# Nanobody variants against a biotin/lipoyl-containing protein

The surface the binder covers is a mixed patch of strands and loops. Methionine, leucine, proline and tyrosine side chains make much of it nonpolar, while a lysine, a glutamate, a serine and a histidine add charge and polarity. It belongs to a biotin/lipoyl-containing protein from Desulfobulbus, and the sequence used may be one domain of it. In this family, the lysine of a Met-Lys-Met motif is typically where the cofactor is attached.

Every structure and every outcome below is computed, not measured. Whether any of these designs really binds is unknown.

Target sequence: MNAISRYKVTVDGITYHVQVEDETGEVSEVRRSDQPAAEGGASGKTVEVRTHLPGNIYEVLCAEGDRVKKGETVVILEAMKMESPIYATEDGVVKSVEVSKGQTVTAGQVLVTLG

Starting nanobody sequence: QVQLQESGGGLVQAGGSLRLSCAASGRTSRLYAMAWFRQTPGKEREFVAAINIDDDEELYADSVKGRLTISRGNAKNTVSLQMNVLKPDDTAVYYCAAIRPSRHRVTFYWGQGTQVTVSS

This is the structural model for those sequences.
Amino acid sequence: MNAISRYKVTVDGITYHVQVEDETGEVSEVRRSDQPAAEGGASGKTVEVRTHLPGNIYEVLCAEGDRVKKGETVVILEAMKMESPIYATEDGVVKSVEVSKGQTVTAGQVLVTLG
Amino acid sequence: QVQLQESGGGLVQAGGSLRLSCAASGRTSRLYAMAWFRQTPGKEREFVAAINIDDDEELYADSVKGRLTISRGNAKNTVSLQMNVLKPDDTAVYYCAAIRPSRHRVTFYWGQGTQVTVSS
Repeated sequence: MNAISRYKVTVDGITYHVQVEDETGEVSEVRRSDQPAAEGGASGKTVEVRTHLPGNIYEVLCAEGDRVKKGETVVILEAMKMESPIYATEDGVVKSVEVSKGQTVTAGQVLVTLG
Repeated sequence: QVQLQESGGGLVQAGGSLRLSCAASGRTSRLYAMAWFRQTPGKEREFVAAINIDDDEELYADSVKGRLTISRGNAKNTVSLQMNVLKPDDTAVYYCAAIRPSRHRVTFYWGQGTQVTVSS
């Protein structure tokens, strides 16, 4: 399974969005956070992004209407005192965000839907 | 970088017990947790249990609490899953996972899985 991690990295006061392929560690995109993401189309189906682990929502990194790429982090979950990024499973547009910062979730719970 | 080897799967009668084991090798110095997941054909991989390597904090799916127990093995970077009162619904491939955090990401390493089959 090919997953892509996204990070926010601040260098000399400038924050970047960095995209890394998890299997290889290869950086595939670097974009300043003050630039909009490239536009893409909706797929016409609803994809549910779920958590593998139970835990608490540490941070929500997307909003309704955002375009995301497969492997992009959309939510950070805290489980066992560890921040665990949750990735978009397909390219798409965020259709709904089902969770809020601080919310407790169970394994398999839907966090974000993509359309 | 991290290799995982599961063992202990097999065929067992309903109501019986099995103990699964998993050993992590390779670059294990920064492992934070180890976990068990399971998967039946046509379904998504399901979380079963996890254990923190440093403080032994345990985490379980609600569906398995009281029947399945994760624990540290005697060897370094080894975990076990004690499976009691097994039901046919527990039939699945059980995957061991190792969890390694870095500053801005968490990496899951997966084993090849071990088959558990529970017959009536």

On the target, Tyr58, Ile76, Ala79, Met82, Glu83, Ser84, Pro85 and Tyr87 lie in strands, and His52, Leu53, Pro54, Met80, Lys81 and Ala107 lie in loops. The binder reaches them mostly through its three variable loops, CDR1, CDR2 and CDR3. The starting design is not placed on the target with any confidence, so its contacts cannot be read. It is the first running best.

## p.Ala33Tyr, p.Leu59Lys and p.Arg105Tyr

This variant makes one swap in each CDR of the binder: p.Ala33Tyr in CDR1, p.Leu59Lys in CDR2 and p.Arg105Tyr in CDR3. Together they are predicted to be deleterious. Neither the old nor the new side chains have a reliable position, so the contacts offer no explanation and no swap can be singled out. The starting design remains the running best.

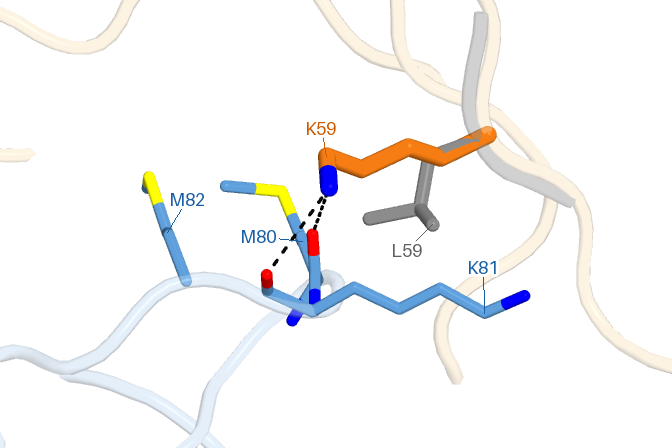
Close-up of p.Leu59Lys, old side chain gray, new one orange and target residues Met80, Lys81 and Met82 blue, with the old binder laid onto the new pose. Dashes in these pictures mark polar contacts in a single prediction; the text goes by what most predictions agree on, which may be fewer bonds.

## p.Val106Thr

A single CDR3 swap, p.Val106Thr, is predicted to be advantageous. Val106 has no dependable placement beforehand. Thr106 now hydrogen-bonds to the target's Ser84 and rests against it. Threonine is close to valine in size but carries a hydroxyl, which probably suits a polar serine better. Thr106 is carried forward into the new running best.

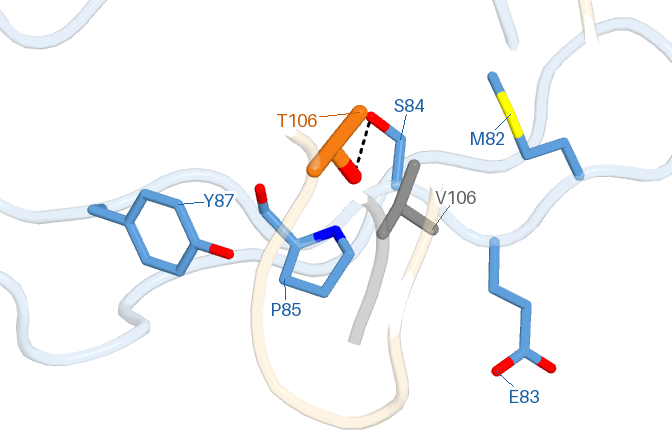
Close-up of p.Val106Thr with target residues Met82, Glu83, Ser84, Pro85 and Tyr87.

## p.Leu59Trp

The CDR2 swap p.Leu59Trp is predicted to be neutral. Leu59 sits against the target's Pro54 and Met80; Trp59 keeps Met80 but gives up Pro54. Around it, the binder's Tyr32 gains a hydrogen bond to the Met80 backbone, while Asn52 loses one there and Ala33 loses its Met80 contact. Both side chains are large and nonpolar, which may be why the exchange roughly balances. The running best keeps Leu59.

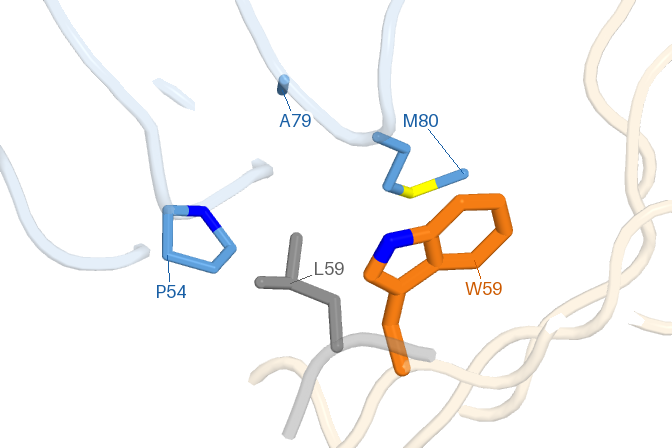
Close-up of p.Leu59Trp with target residues Pro54, Ala79 and Met80.

## p.Tyr32Ser, p.Ser102Lys and p.Thr106Asn

Swapping p.Tyr32Ser in CDR1 together with p.Ser102Lys and p.Thr106Asn in CDR3 is predicted to diminish binding. In the running best, Tyr32 lies against the target's Met82, Ser102 just grazes Pro85, and Thr106 holds Ser84. None of the three replacements is confidently placed. Losing the tyrosine's nonpolar ring beside Met82 may contribute, but the swaps come as a set and the blame cannot be divided. All three are dropped.

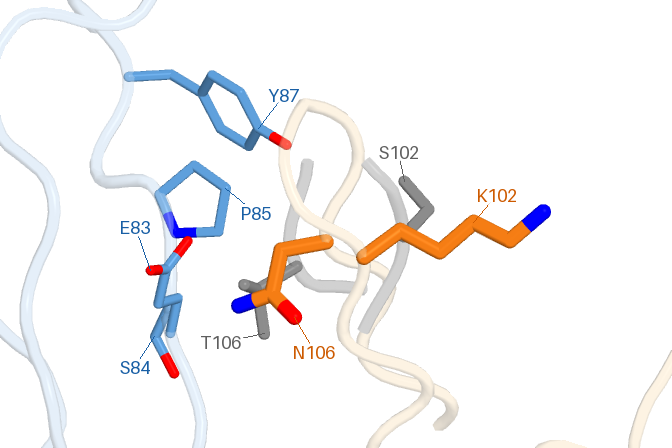
Close-up of p.Thr106Asn and p.Ser102Lys with target residues Glu83, Ser84, Pro85 and Tyr87.

## p.Phe108Leu

One CDR3 swap, p.Phe108Leu, is predicted to be damaging. Phe108 lies against His52 and Leu53 of the target, and with Leu108 the model no longer settles on a trustworthy pose. Leucine is nonpolar too, so the missing aromatic ring is the likelier problem, particularly next to a histidine. Phe108 stays in the running best.

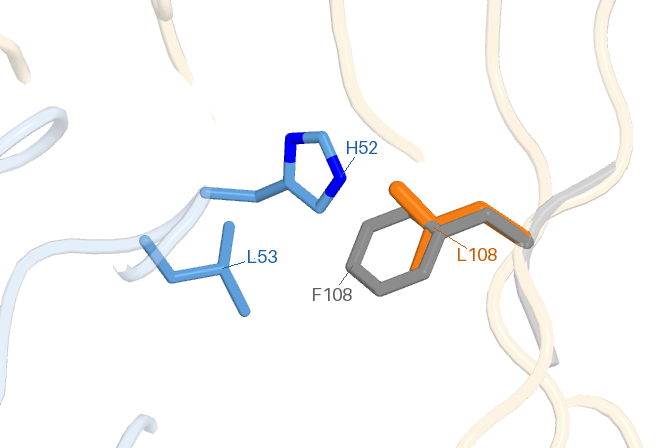
Close-up of p.Phe108Leu with target residues His52 and Leu53, the variant laid onto the earlier design's pose.

## p.Leu31Gly, p.Pro101Met and p.Phe108Tyr

This variant combines p.Leu31Gly in CDR1 with p.Pro101Met and p.Phe108Tyr in CDR3, and the set is predicted to boost binding by a large margin. Position 31 has no steady target contact before or after. Pro101 touches Met82, whereas Met101 reaches both Leu53 and Met82. Tyr108 keeps His52 but loses Leu53. Elsewhere, the binder's Asn52 gains Met82, while Tyr32 loses it and Arg105 loses Tyr87. Methionine's longer nonpolar side chain plausibly helps, though the gain belongs to the trio. All three swaps join Thr106 in the new running best.

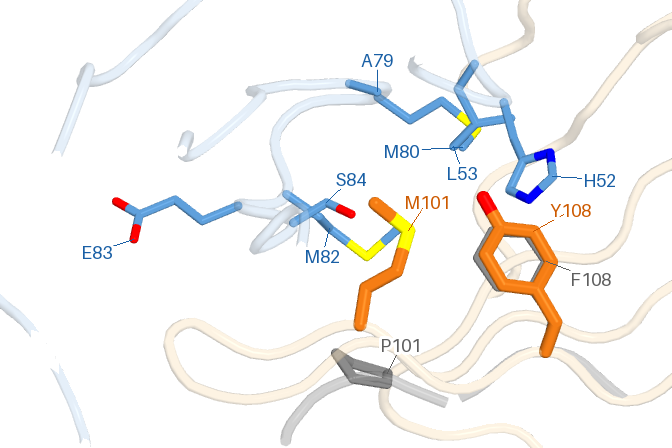
Close-up of p.Pro101Met and p.Phe108Tyr with target residues His52, Leu53, Ala79, Met80, Met82, Glu83 and Ser84, the old binder laid onto the new pose.

## p.Tyr32Asn, p.Glu57Ser and p.Ser102Lys

With p.Tyr32Asn in CDR1, p.Glu57Ser in CDR2 and p.Ser102Lys in CDR3, the variant is predicted to be strongly deleterious. Glu57 forms a salt bridge with the target's Lys81 and also covers Met80; Ser57 only grazes Met80. Asn32 actually sits more firmly on Met82 than Tyr32 does, and Lys102 loses Ser102's slight touches on Glu83 and Pro85. New contacts to Tyr87 from His104 and Arg105 do not rescue the result. Loss of the negative charge facing Lys81 is a reasonable suspect, but not an isolated one. The running best is unchanged.

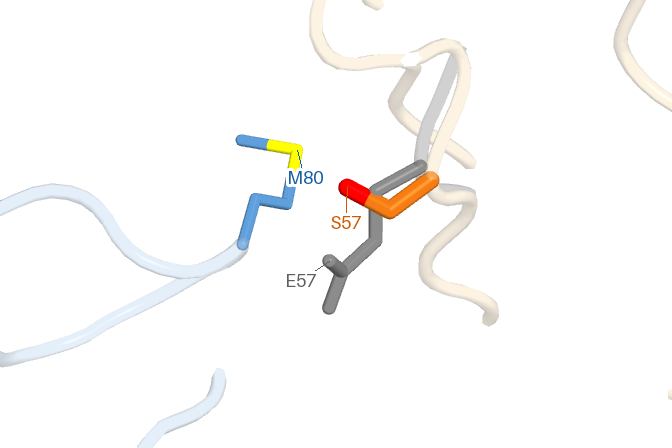
Close-up of p.Glu57Ser with target residue Met80, the old binder laid onto the new pose.

## p.His104Asp

The lone CDR3 swap p.His104Asp is predicted to be tolerated, with no real change in either direction. His104 only skims the target's Pro85 and Tyr87, and Asp104 does the same. A side chain this loosely engaged probably has little influence, even when its charge changes. His104 is kept.

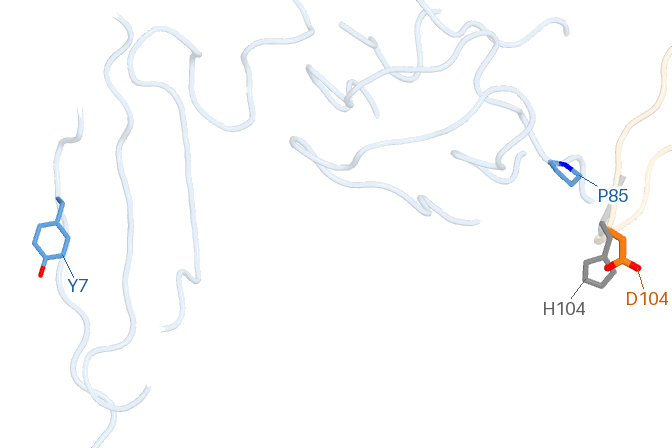
Close-up of p.His104Asp with target residues Tyr7 and Pro85.

## p.Thr106Leu

Returning to CDR3, p.Thr106Leu is predicted to diminish binding. In the running best, the Thr106 side chain hydrogen-bonds to Ser84 and to the backbone of Pro85, while its own backbone bonds to Tyr87. Leu106 keeps only the backbone bond and covers Pro85 and Tyr87 instead. The binder's Asn52 also loses Met80. Leucine has no polar group to replace the threonine hydroxyl, and the added nonpolar contact does not seem to compensate. Thr106 stays.

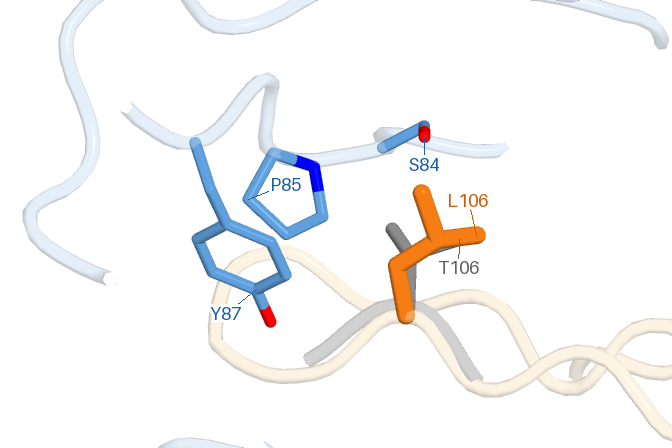
Close-up of p.Thr106Leu with target residues Ser84, Pro85 and Tyr87, the old binder laid onto the new pose.

## p.Ala50Ile, p.Leu59Met and p.Thr106Gly

Two CDR2 swaps, p.Ala50Ile and p.Leu59Met, join p.Thr106Gly in CDR3, and the combination is predicted to be severely damaging. Ile50 adds Leu53 to the Met80 contact that Ala50 already makes, and Met59 retains both Pro54 and Met80. Gly106, however, keeps only the backbone bond to Tyr87. Ala33 loses Met80 and Glu57 loses Lys81. Glycine has no side chain to reach Ser84, which fits the drop, although the other swaps may share in it. None is carried forward.

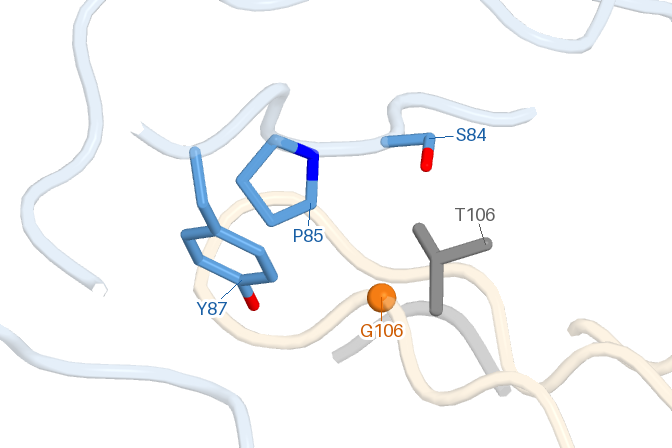
Close-up of p.Thr106Gly with target residues Ser84, Pro85 and Tyr87.

## p.Ile51Trp, p.Leu59Ile and p.His104Phe

Here p.Ile51Trp and p.Leu59Ile in CDR2 accompany p.His104Phe in CDR3; the variant is predicted to be deleterious. The contacts do not explain why. Position 51 grazes Met80 before and after, Ile59 still covers Pro54 and Met80, and Phe104 skims Pro85 and Tyr87 as His104 does. The binder's Asp55 even gains Lys81. The running best stands.

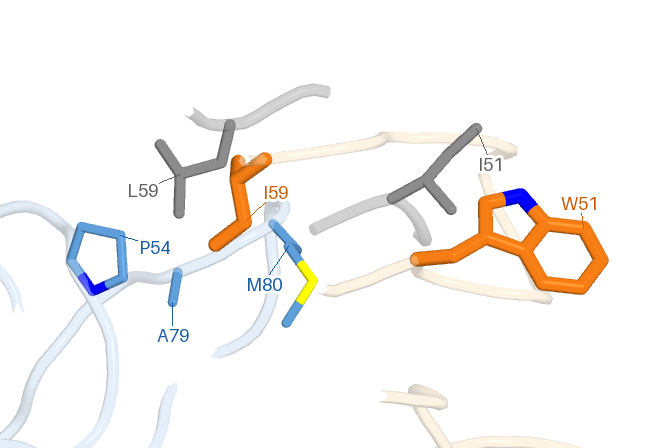
Close-up of p.Leu59Ile and p.Ile51Trp with target residues Pro54, Ala79 and Met80.

## p.Ala33Gly, p.Ser102Glu and p.Arg103Ala

The swaps p.Ala33Gly in CDR1 and p.Ser102Glu and p.Arg103Ala in CDR3 are together predicted to be damaging. Ala33 rests on Met80, while Gly33 merely brushes Met82. Ser102 and Arg103 each touch Glu83 and Pro85 lightly, and their replacements hold neither. Thr106 also loses its backbone bond to Tyr87, while His104 gains one to Thr73. Glu102 brings a negative charge near the target's Glu83, which may be unfavorable, but the three effects cannot be separated. All are dropped.

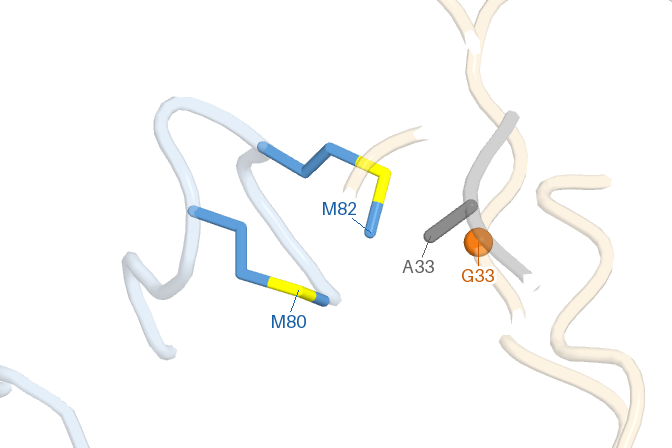
Close-up of p.Ala33Gly with target residues Met80 and Met82.

## p.Thr28Ile, p.Ile53Leu and p.Arg103Leu

Next come p.Thr28Ile in CDR1, p.Ile53Leu in CDR2 and p.Arg103Leu in CDR3, a set predicted to be beneficial. Positions 28 and 53 have no steady target contact in either design. The visible change is at 103: Arg103 only brushes Glu83 and Pro85, whereas Leu103 settles against Tyr58, Ile76 and Glu83. Met101 also gains Met80. A nonpolar side chain plausibly suits Tyr58 and Ile76 better than a charged one, though no variant tests this swap alone. All three enter the new running best.

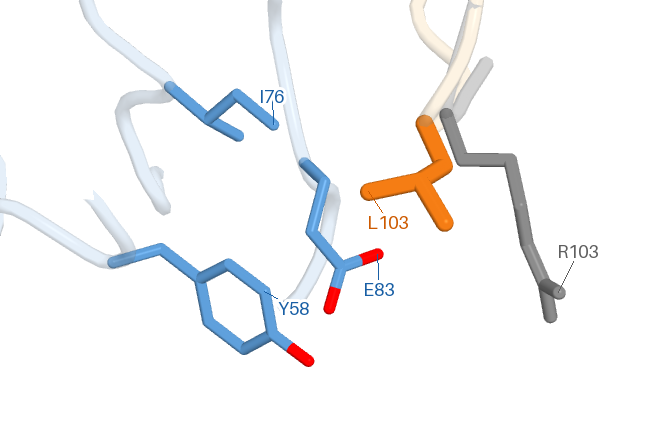
Close-up of p.Arg103Leu with target residues Tyr58, Ile76 and Glu83.

## p.Tyr32Val, p.Ile99Phe and p.Arg105Ile

Changing p.Tyr32Val in CDR1 along with p.Ile99Phe and p.Arg105Ile in CDR3 is predicted to diminish binding heavily. Ile99 covers the target's Leu53, while Tyr32 grazes Met82 and Arg105 grazes Pro85 and Tyr87. The variant has no dependable pose, so none of these contacts can be confirmed afterward. Phenylalanine's extra bulk at 99 may be hard to accommodate, but the set leaves that open. The running best is retained.

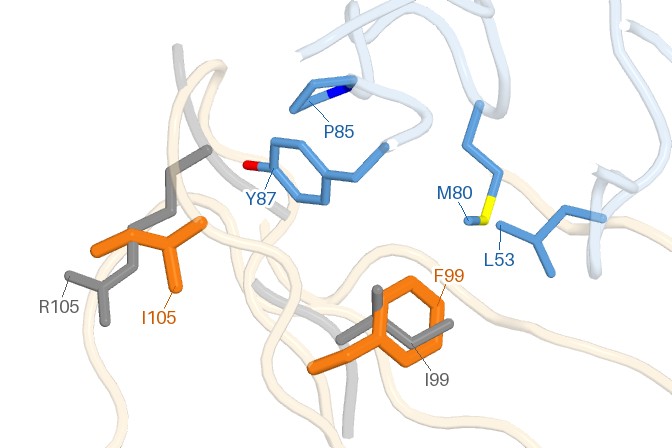
Close-up of p.Ile99Phe and p.Arg105Ile with target residues Leu53, Met80, Pro85 and Tyr87.

## p.Gly31Tyr, p.Ser102Ala and p.Tyr108His

With p.Gly31Tyr in CDR1 and p.Ser102Ala and p.Tyr108His in CDR3, the variant is predicted to be highly deleterious. Beforehand, Gly31 brushes Met82, Ser102 shares a backbone-to-backbone hydrogen bond with Glu83, and Tyr108 lies against His52. Afterward, no placement is reliable. A bulky tyrosine replacing glycine could crowd the interface, but histidine at 108 is an equally open suspect. Nothing is carried forward.

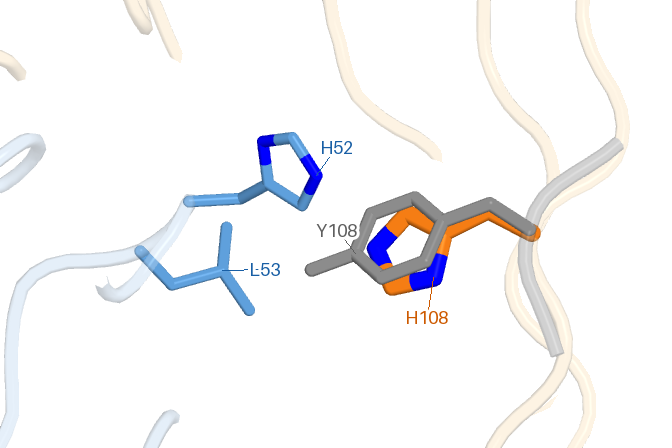
Close-up of p.Tyr108His with target residues His52 and Leu53, the variant laid onto the earlier design's pose.

## p.Gly31Leu, p.Arg105Gly and p.Tyr108Trp

The swaps p.Gly31Leu in CDR1 and p.Arg105Gly and p.Tyr108Trp in CDR3 are jointly predicted to be very damaging. Trp108 keeps His52 and adds Leu53, and Gly105 makes a backbone bond to Tyr87. Yet Ile99 and Met101 both lose Leu53, and Asn52 loses Met82. Tryptophan's size may displace these neighbors, although the other two swaps could also be responsible. The running best does not change.

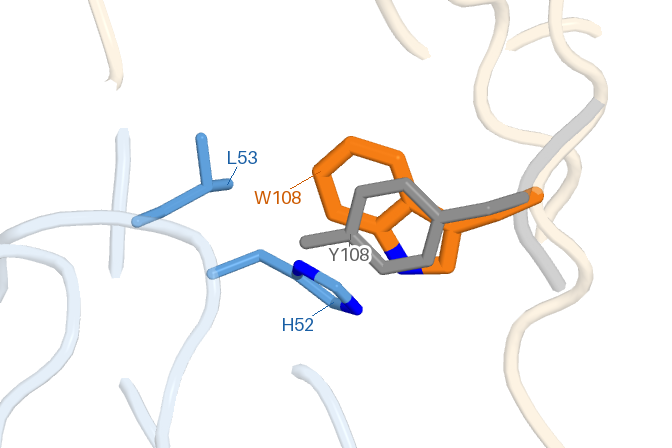
Close-up of p.Tyr108Trp with target residues His52 and Leu53, the old binder laid onto the new pose.

## The final design

The overall best is the design carrying p.Thr28Ile, p.Leu31Gly, p.Ile53Leu, p.Pro101Met, p.Arg103Leu, p.Val106Thr and p.Phe108Tyr. It is predicted to be far better than the start, and its modelled interface is now a confident one.

Final nanobody sequence: QVQLQESGGGLVQAGGSLRLSCAASGRISRGYAMAWFRQTPGKEREFVAAINLDDDEELYADSVKGRLTISRGNAKNTVSLQMNVLKPDDTAVYYCAAIRMSLHRTTYYWGQGTQVTVSS

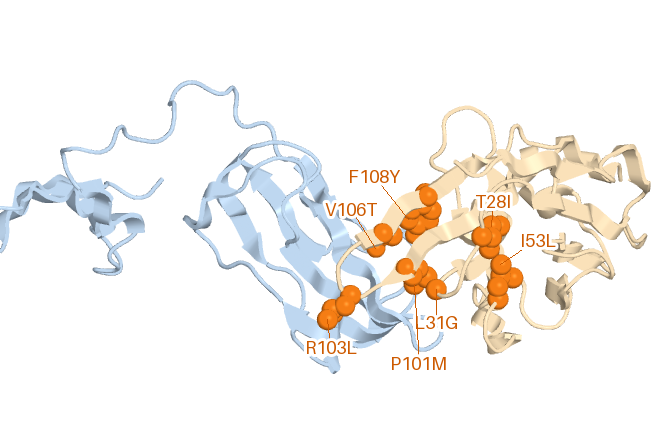
The whole final complex, target pale blue and binder pale orange, with the side chains that differ from the start as orange spheres.

## What this target wants from a binder

The predictions favor a largely nonpolar CDR3 with one well-placed hydroxyl. Position 106 has the clearest evidence: threonine, bonding to Ser84 and the Pro85 backbone, beats valine and leucine in single swaps, and the sets containing asparagine or glycine also fare worse. At 108, an aromatic ring against His52 is favored over leucine. Tyrosine is the version retained, while histidine and tryptophan appear only in failing sets. Methionine at 101 and leucine at 103 suit the nonpolar surface around Leu53, Met80, Met82, Tyr58 and Ile76, but both arrived in company.

In CDR2, Glu57 pairs its negative charge with Lys81, and losing it coincides with a large predicted drop. Position 59 calls for a nonpolar side chain over Pro54 and Met80; tryptophan is tolerated there. Asn52 bonds to the Met80 backbone, and small Ala33 and Ala50 rest on Met80. In the framework, Phe47 covers Leu53, Pro54 and Ala107.

The predictions advise against removing the hydroxyl at 106 or the ring at 108. More tentatively, they disfavor bulk at 31, where both tyrosine and leucine appear in badly failing sets, and changes at 102, where lysine, glutamate and alanine all do poorly in company. Position 104 matters little for aspartate. Added contact alone is a poor guide: several variants gain some and are still predicted to bind less well.